# Mutating a nanobody against a YceI-like domain

A glycine lies in one of this target's β-strands, and with no side chain of its own it leaves room for a binder to lay one across the backbone. The target is a lipid/polyisoprenoid-binding YceI-like domain-containing protein from Alphaproteobacteria, and the binder is a nanobody. Every structure here is computed, and every gain, loss or tie is likewise an estimate rather than a measurement.

Target sequence: MFRSFQTFLCASAAAALFAAGSAGAAQFKTDQGHTEVNFGWSHAGVSMQSAEFTVADGTLDLDPENPGEAKLNVTIKADSLNSGFGPLDDHLKSKDFLEVETYPEITFTSTSVEVTGEKTANVTGDLTIHGTTKPVTLATELTHIGPHPLGGVIDYYKGEWIAFTAETEIDHMAFGVGGFSTGPISISIVTEMKSAE

Starting nanobody: QVQLVESGGGSVQAGGSLRLSCAASGVTISSYIMGWFRQAPGKQREFVAAISSGGDITYYADSVKGRFTITRDNAKNTMYLQMDSLKPEDTAVYYCNAYKFGRSRGYTMYWGQGTQVTVSS

Here is the predicted structure of the unmutated complex.
């Protein structure tokens, strides 16, 4: 039985989870089928538009007794951009914007974790887009930790799982990306991650 | 009910200043991106400025850069537009706007009713 991200600050819950002699951080890896990386923007106030990246590989190193020391690493394939309309995808991938042939990956490497509530934390890290790296803070909310509810019926879901949402806003022009938004870019992430072991 | 109410409009001589406010009720703006648009007589509505939910990212139309400053006070549930060095070309109805993307790529967007700004030469 595993307590929430917040409950690692509660010695009794953390001790019960690791009573079997676990000795270190658990590693979780993204389940690509249940990981969504969405971004949204304002098109001159006329409409709010959105797109996604369909390929994102992430790892989370989490020691349940030290959640503030968790490490998150994400690599996104920039050419996996999908707006649902090919000509827009081509334009956003072009030299005018993401320039994916030169900068094929978008990366996030966490540098600090600040627990902000029982199930919430701010994860700050180095976000690299279009060859430029800047610090960005993700507002995260834990939605699940422990055995997956389907683990009793489907072998793939056996073991320990973590799920959370992450949200932030960025200035894409500060990364050298052409100004396709009339406001900050909203980023919204939903992910299920499976224990690697 | 959600309302965005602009205030602070009025008449001013060229070179003068005005400060617009957008007060929100029925919604807490701390999770919303906010902005200002304007519509002059006989013209289409145009973008003026935008500000991130935390206030750390701002955007400005080229025509107002260096003269206008967008800010927000989330504790007062209010956004502001400080307009300095006003020109007759800034004469318009000014609208505040708030939007937020949801988890499922949906969005929520609100508009105010507008406040008149008139700049005399």
């Amino acid at each position: 039985m595993f307590r929430s991200f917040q409950t690692f600050l509660c010695a009794s819950a953390a001790a019960a989870l690791f009573a079997a002699g676990s000795a270190g951080a658990a590693q979780f890896k993204t389940d690509q089928g249940h990981t969504e990386v969405n971004f949204g923007w304002s098109h001159a106030g006329v409409s709010m538009q959105s797109a996604e990246f369909t390929v994102a590989d992430g790892t989370l190193d989490l020691d349940p007794e030290n959640p503030g020391e968790a490490k998150l690493n994400v690599t996104i394939k920039a050419d996996s951009l999908n707006s649902g309309f090919g000509p827009l995808d081509d334009h956003l991938k072009s030299k005018d914007f993401l320039e994916v042939e030169t900068y094929p990956e978008i990366t996030f490497t966490s540098t600090s974790v600040e627990v902000t509530g029982e199930k919430t934390a701010n994860v700050t890290g180095d976000l690299t887009i279009h060859g430029t790296t800047k610090p960005v803070t993700l507002a995260t909310e834990l939605t699940h930790i422990g055995p997956h509810p389907l683990g009793g019926v489907i072998d793939y879901y056996k073991g320990e799982w973590i799920a959370f949402t992450a949200e932030t806003e960025i200035d894409h022009m500060a990364f050298g990306v052409g100004g396709f938004s009339t406001g900050p870019i909203s980023i919204s992430i939903v992910t299920e991650m499976k224990s690697a072991e | 009910q959600v309302q965005l109410v602009e205030s602070g409009g009025g008449s001013v001589q060229a070179g003068g200043s005005l400060r617009l406010s957008c007060a929100a009720s029925g919604v807490t703006i701390s999770s919303y991106i906010m902005g200002w648009f304007r519509q002059a007589p006989g013209k289409q509505r145009e973008f003026v400025a935008a500000i991130s939910s935390g206030g750390d990212i701002t955007y400005y139309a080229d025509s107002v850069k260096g003269r206008f400053t967008i800010t927000r006070d989330n504790a007062k549930n209010t956004m502001y537009l400080q307009m300095d060095s006003l020109k007759p070309e800034d004469t318009a109805v000014y609208y505040c706007n708030a939007y937020k993307f949801g988890r499922s790529r949906g969005y929520t967007m609100y508009w105010g009713q507008g406040t008149q700004v008139t700049v005399s030469s």

Numbering is sequential along each chain, with no antibody scheme applied. The nanobody's CDR3 covers that glycine, G40, and the nearby target residues N38, M48 and S50. CDR1 and CDR2 meet the target around E169, D171 and P184, while the framework touches its loops. Each variant is compared with the working design, the best one so far.

## S53A

Predicted affinity falls sharply with S53A. In CDR2, S53 hydrogen-bonds to the target's E169 through both its backbone and its side chain. Alanine has no hydroxyl to offer the carboxylate, and the variant cannot be placed reliably on the target, suggesting that this bond helps anchor the loop.

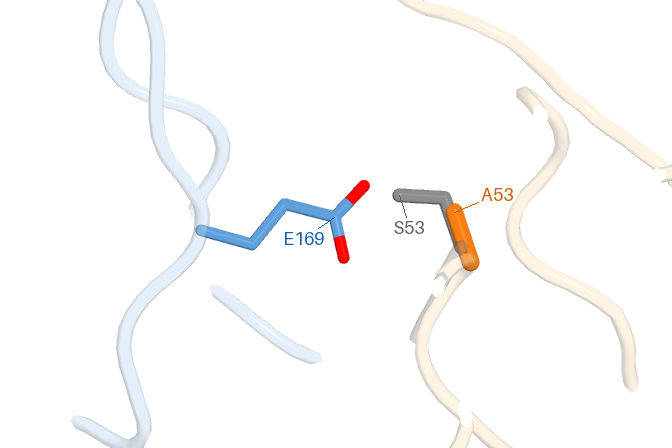
S53A beside the target's E169, with the old side chain gray, the new one orange and target residues blue. Dashes in these pictures mark polar contacts in a single prediction; the text follows the consensus of the predictions, so the two can differ.

## F101S

The F101S variant is predicted to bind worse. This CDR3 phenylalanine rests against the target's G40, W41, M48 and S186. With serine, the binding position becomes uncertain, probably because a small polar group cannot cover the surface that the ring does.

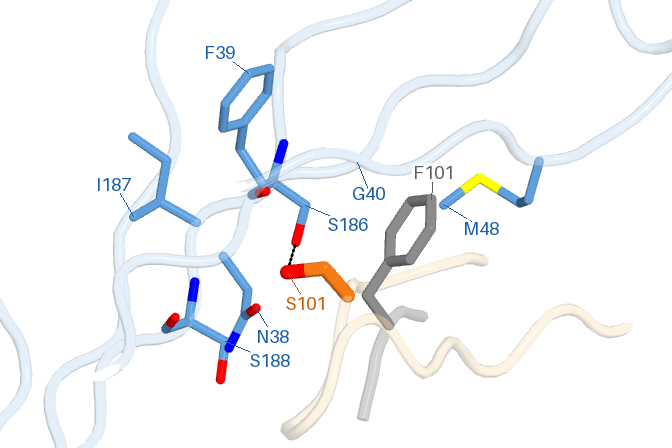
F101S near target residues N38, G40, M48 and S186.

## M109W

M109W leaves predicted affinity about the same. The CDR3 methionine touches the target's M48, and tryptophan extends that contact along G45, V46 and S47. The wider footprint brings no evident benefit, so methionine stays.

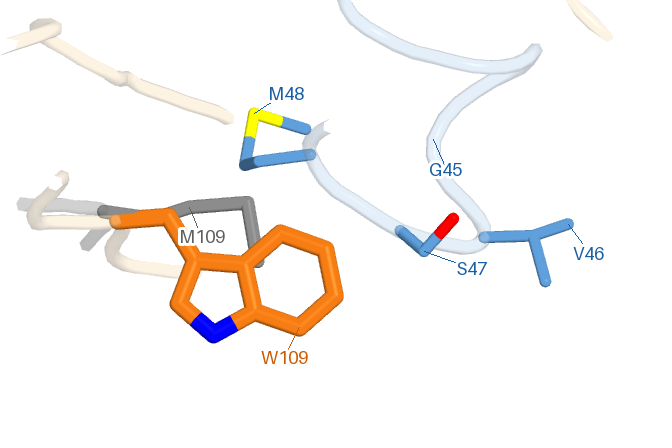
M109W alongside target residues G45, V46, S47 and M48.

## S52V

For S52V, the predicted effect is strongly negative. The CDR2 serine only grazes the target's E169 and P184, yet valine yields no dependable model of the complex. Contacts alone do not explain this, though there may be little room for a larger side chain next to the nanobody's S53.

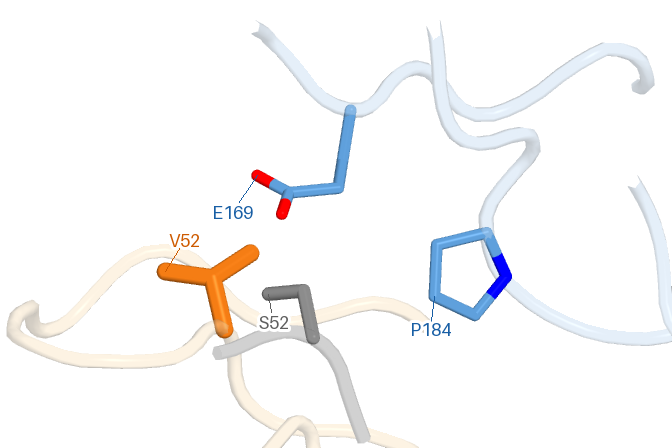
S52V near the target's E169 and P184.

## A50P

A50P makes essentially no difference to predicted affinity. At the base of CDR2, proline turns a faint contact with the target's T182 and G183 into a fuller one, while the nanobody's Y59 loses the target's P184. These changes may cancel, and the starting sequence remains the working design.

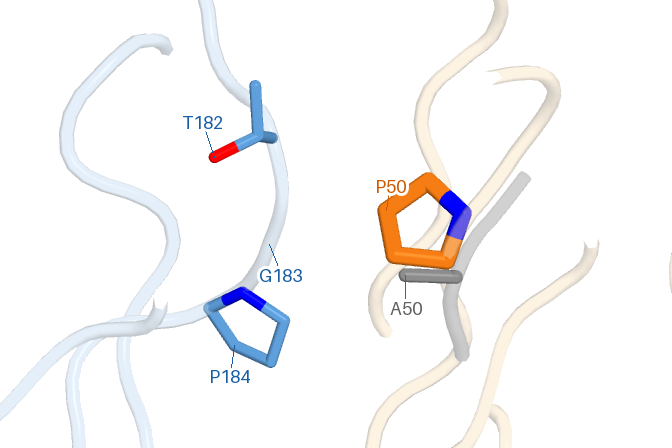
A50P beside target residues T182, G183 and P184.

## R103P

Predicted affinity rises with R103P, which enters the working design. The CDR3 arginine brushes the target's N38, T165, E167, S188 and V190, and proline stays only lightly in touch with E167, S188 and V190. No new contact accounts for the gain. Proline restricts the backbone, so it may hold the loop in a shape suited to binding.

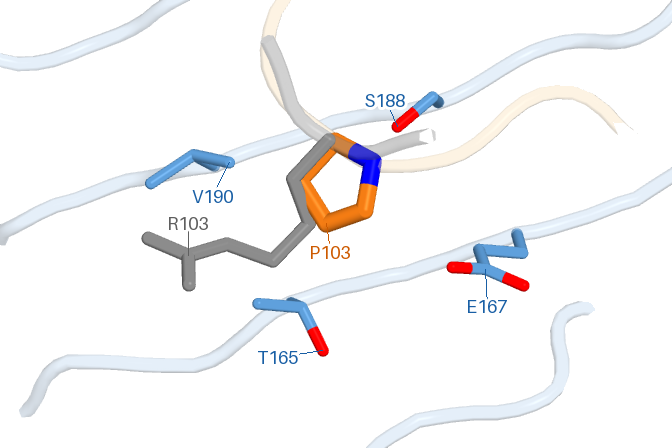
R103P near target residues T165, E167, S188 and V190.

## I57L/Y99V

I57L/Y99V is expected to be a stronger binder, and both mutations are kept. In CDR2, leucine retains the target's I170 and D171 but gives up P184. In CDR3, valine retains the target's M48 but gives up S42.

The nanobody's M109 leaves M48, and its F101 trades the target's W41 for N38, F39 and S50. A smaller neighbor at position 99 may let that ring settle better, but neither mutation is tested alone, so the credit belongs to the pair.

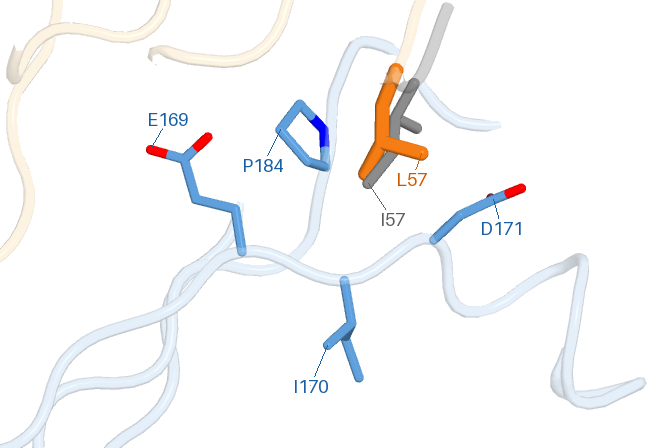
I57L beside target residues E169, I170, D171 and P184.

## S104D

With S104D, predicted affinity is much lower. The CDR3 serine skims the target's E36, N38 and S188, and aspartate leaves the nanobody without a trustworthy placement. A negative charge close to E36 could be repelled, or the larger side chain could crowd the loop.

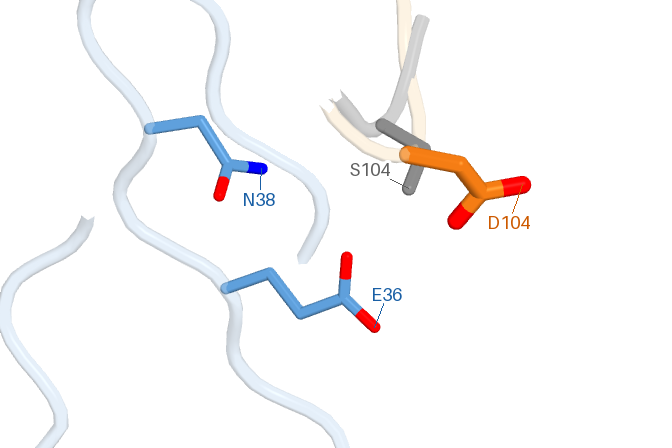
S104D near the target's E36 and N38.

## S53E/F101L

The S53E/F101L variant is predicted to bind far worse. Glutamate puts an acid where serine bonded to the target's acidic E169. Leucine replaces a ring that now spans the target's N38, F39, G40, M48, S50, S186 and S188. No reliable complex emerges, and either mutation could be responsible.

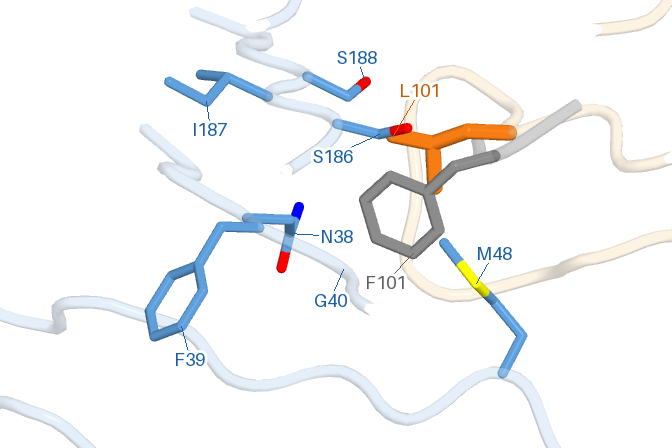
F101L near target residues N38, G40, M48 and S186.

## F101L/Y107H

Predicted affinity falls steeply for F101L/Y107H. Leucine keeps the target's N38, F39, S186 and S188 but loses G40, M48 and S50. Further along CDR3, histidine gives up tyrosine's contact with the target's S47, stays against M48 and hydrogen-bonds to its backbone. The new bond apparently cannot offset the lost packing, though the two effects are not separated.

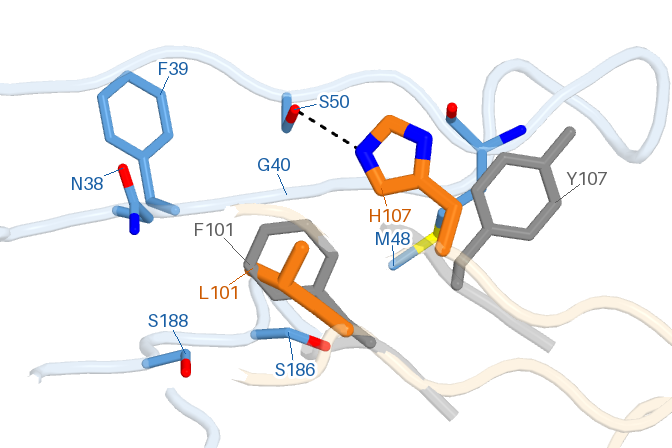
F101L/Y107H with target residues N38, G40, M48 and S50.

## F101V

F101V alone has a large negative predicted effect. Valine still meets the target's F39, G40 and S186, adding contact with I187 and a backbone hydrogen bond to S186. However, it loses N38, M48, S50 and S188. As with serine and leucine, the likely problem is reach: a broad, flat ring can bridge neighboring strands where smaller side chains cannot.

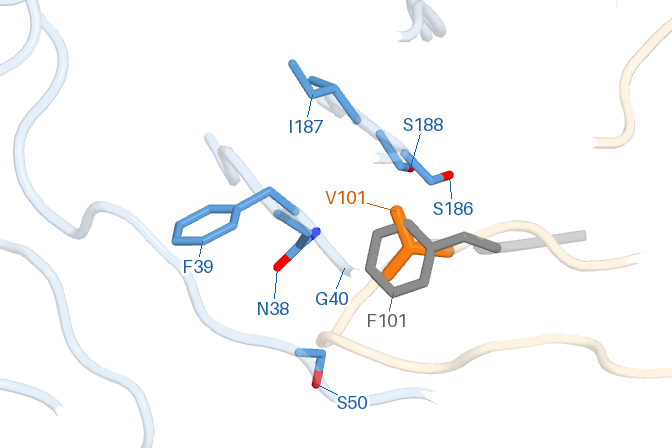
F101V among target residues N38, G40, S50 and S186.

## R105V/Y107W

R105V/Y107W is expected to be a much weaker binder. In CDR3, R105 lies against the target's N38, S50 and A51, hydrogen-bonding to the S50 side chain and the backbones of S50 and S83. Valine is short and nonpolar, and keeps only N38.

Tryptophan reaches the target's G40 and W41 and bonds to the Q49 backbone, while the nanobody's F101 loses M48. Both the missing arginine bonds and crowding between the rings are plausible causes.

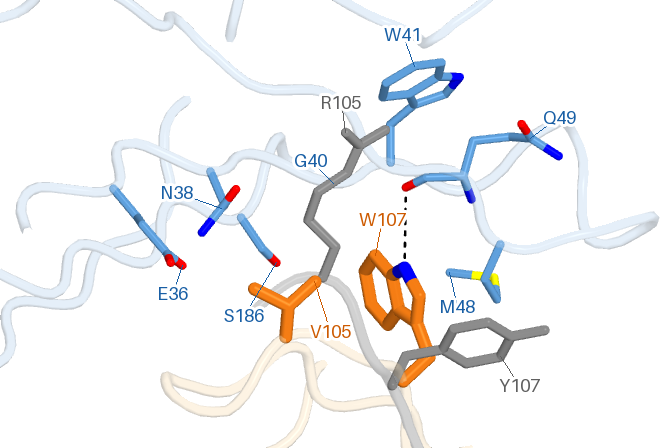
R105V/Y107W with target residues N38, G40, W41, M48 and Q49.

## S104G

The predicted effect of S104G is positive, and glycine joins the working design. Like serine, it makes only glancing contact with the target's E36, N38 and S188, so the contacts offer no explanation. Glycine may ease a tight turn after the nanobody's P103, and a preference for minimal bulk would also fit the aspartate result.

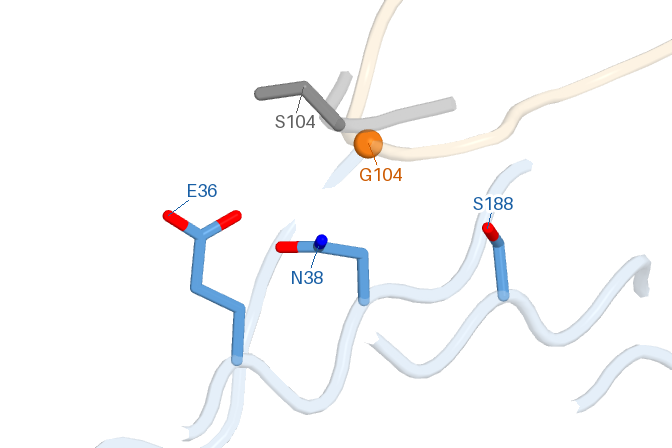
S104G near target residues E36, N38 and S188.

## F101L/P103V

Predicted affinity is far lower with F101L/P103V. Leucine holds the target's G40 and M48 this time but loses N38, S50 and S188. Valine, like proline, hardly engages the target. Elsewhere, the nanobody's K100 loses a salt bridge to the target's E167, and its Y59 leaves M173. The result fits a need for the ring at 101, although removing proline may also contribute.

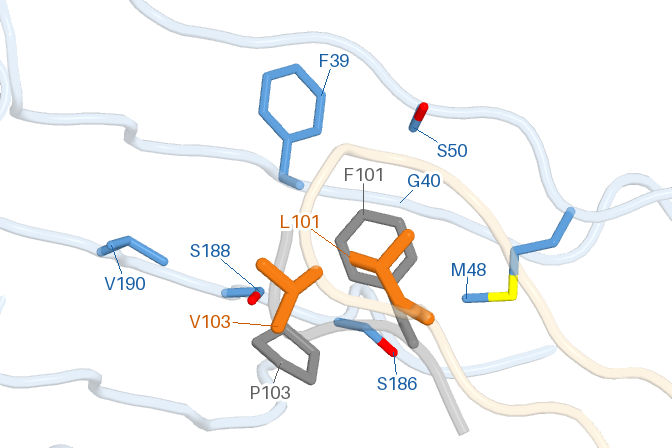
F101L/P103V with target residues G40, M48, S50, S188 and V190.

## P103R

Restoring arginine through P103R makes predicted affinity fall. Where proline just brushes the target's S188, arginine now forms salt bridges with E141 and E167, hydrogen-bonds to T165 and touches V190. Meanwhile, the nanobody's K100 loses its own bridge to E167. The attractive new contacts seem to be worth less than the loop arrangement that proline supports.

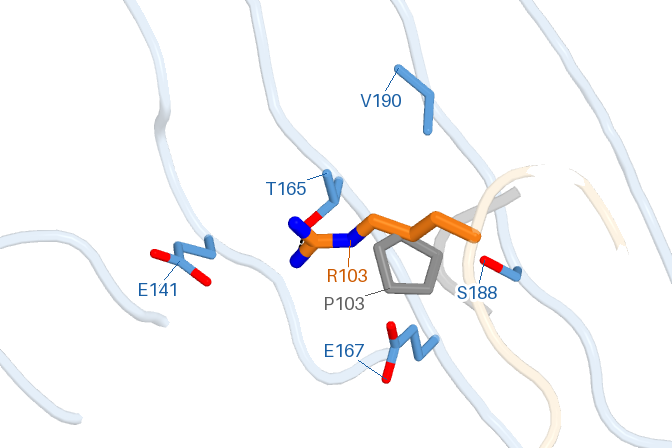
P103R among target residues E141, T165, E167 and V190.

## S52R/L57A

S52R/L57A is predicted to bind much worse. Arginine gains a salt bridge to the target's E169 and a hydrogen bond to its backbone. Alanine loses leucine's hold on the target's I170 and D171, and the nanobody's Y59 loses both its bond to D171 and its contact with M173. Bulk at 52, lost packing at 57, or both may unsettle CDR2.

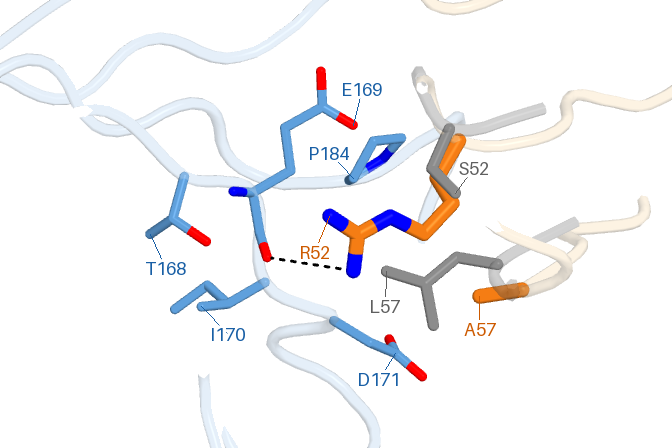
S52R/L57A beside target residues E169, I170 and D171.

## P103I

The predicted effect of P103I is negative. Isoleucine settles against the target's T165 and V190, making more contact than proline does. Yet the nanobody's K100 again loses its salt bridge to E167, as it does with valine or arginine at 103. This supports the inference that proline helps by shaping CDR3.

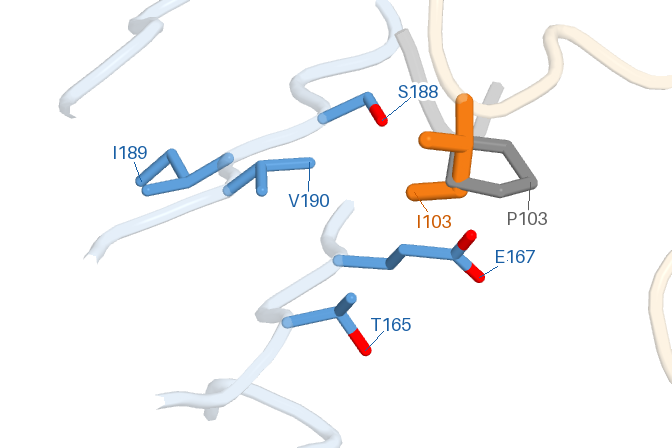
P103I near target residues T165, E167 and V190.

## I33N

I33N is expected to be a weaker binder. In CDR1, isoleucine rests against the target's E169 and P184. Asparagine keeps P184 and hydrogen-bonds to E169 and S186, but the nanobody's K100 loses E167 and its Y107 loses S47. The new bonds may not repay the cost of pulling a polar amide out of water.

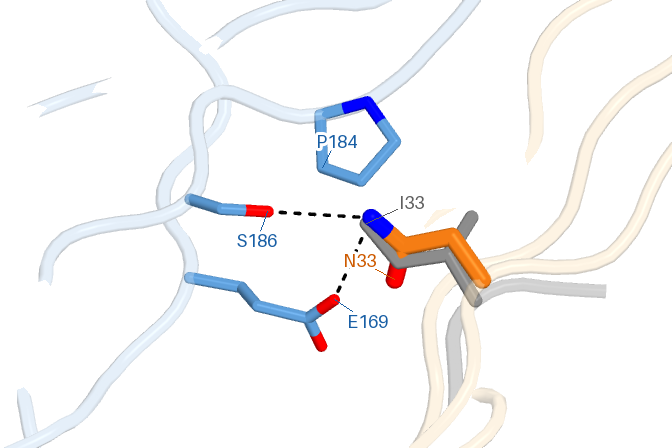
I33N with target residues E169, P184 and S186.

## The resulting design

The best design overall carries I57L/Y99V/R103P/S104G. Its predicted affinity is much higher than that of the starting nanobody, and its interface is modelled with confidence.

Final nanobody: QVQLVESGGGSVQAGGSLRLSCAASGVTISSYIMGWFRQAPGKQREFVAAISSGGDLTYYADSVKGRFTITRDNAKNTMYLQMDSLKPEDTAVYYCNAVKFGPGRGYTMYWGQGTQVTVSS

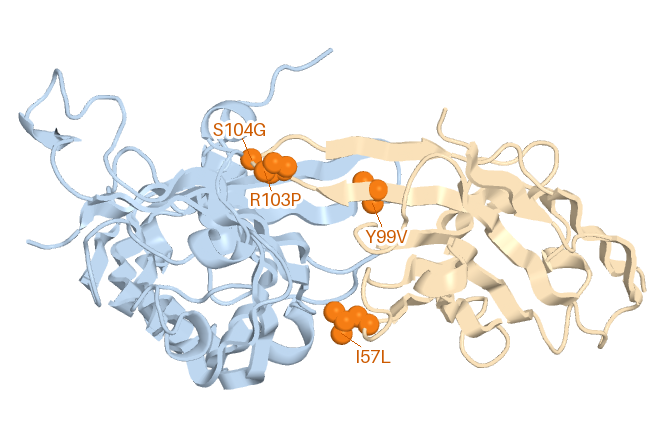
The whole final complex, with the target pale blue, the nanobody pale orange and side chains that differ from the start as orange spheres.

## What this target wants

The predictions favor a broad aromatic ring at nanobody position 101, spanning the target's N38, G40, M48 and S186. Beside it, they favor proline at 103 and glycine at 104, probably for loop shape, with K100 paired to the target's E167. R105 bonding to the target's S50 and Y107 against M48 are worth retaining, though they are only changed in combinations.

Around the target's E169, the models prefer small serines at nanobody positions 52 and 53, with the latter supplying hydrogen bonds, and a hydrophobic isoleucine at 33. Leucine at 57 and valine at 99 are favored as a pair, while Y59 bonds to the target's D171. Positions 50 and 109 tolerate the substitutions tried.

The predictions argue against shrinking the side chain at 101, enlarging 52, removing the hydroxyl at 53 or placing an acid at 104. They also discourage chasing extra contacts at 33 or 103, where new interactions come at the expense of existing ones.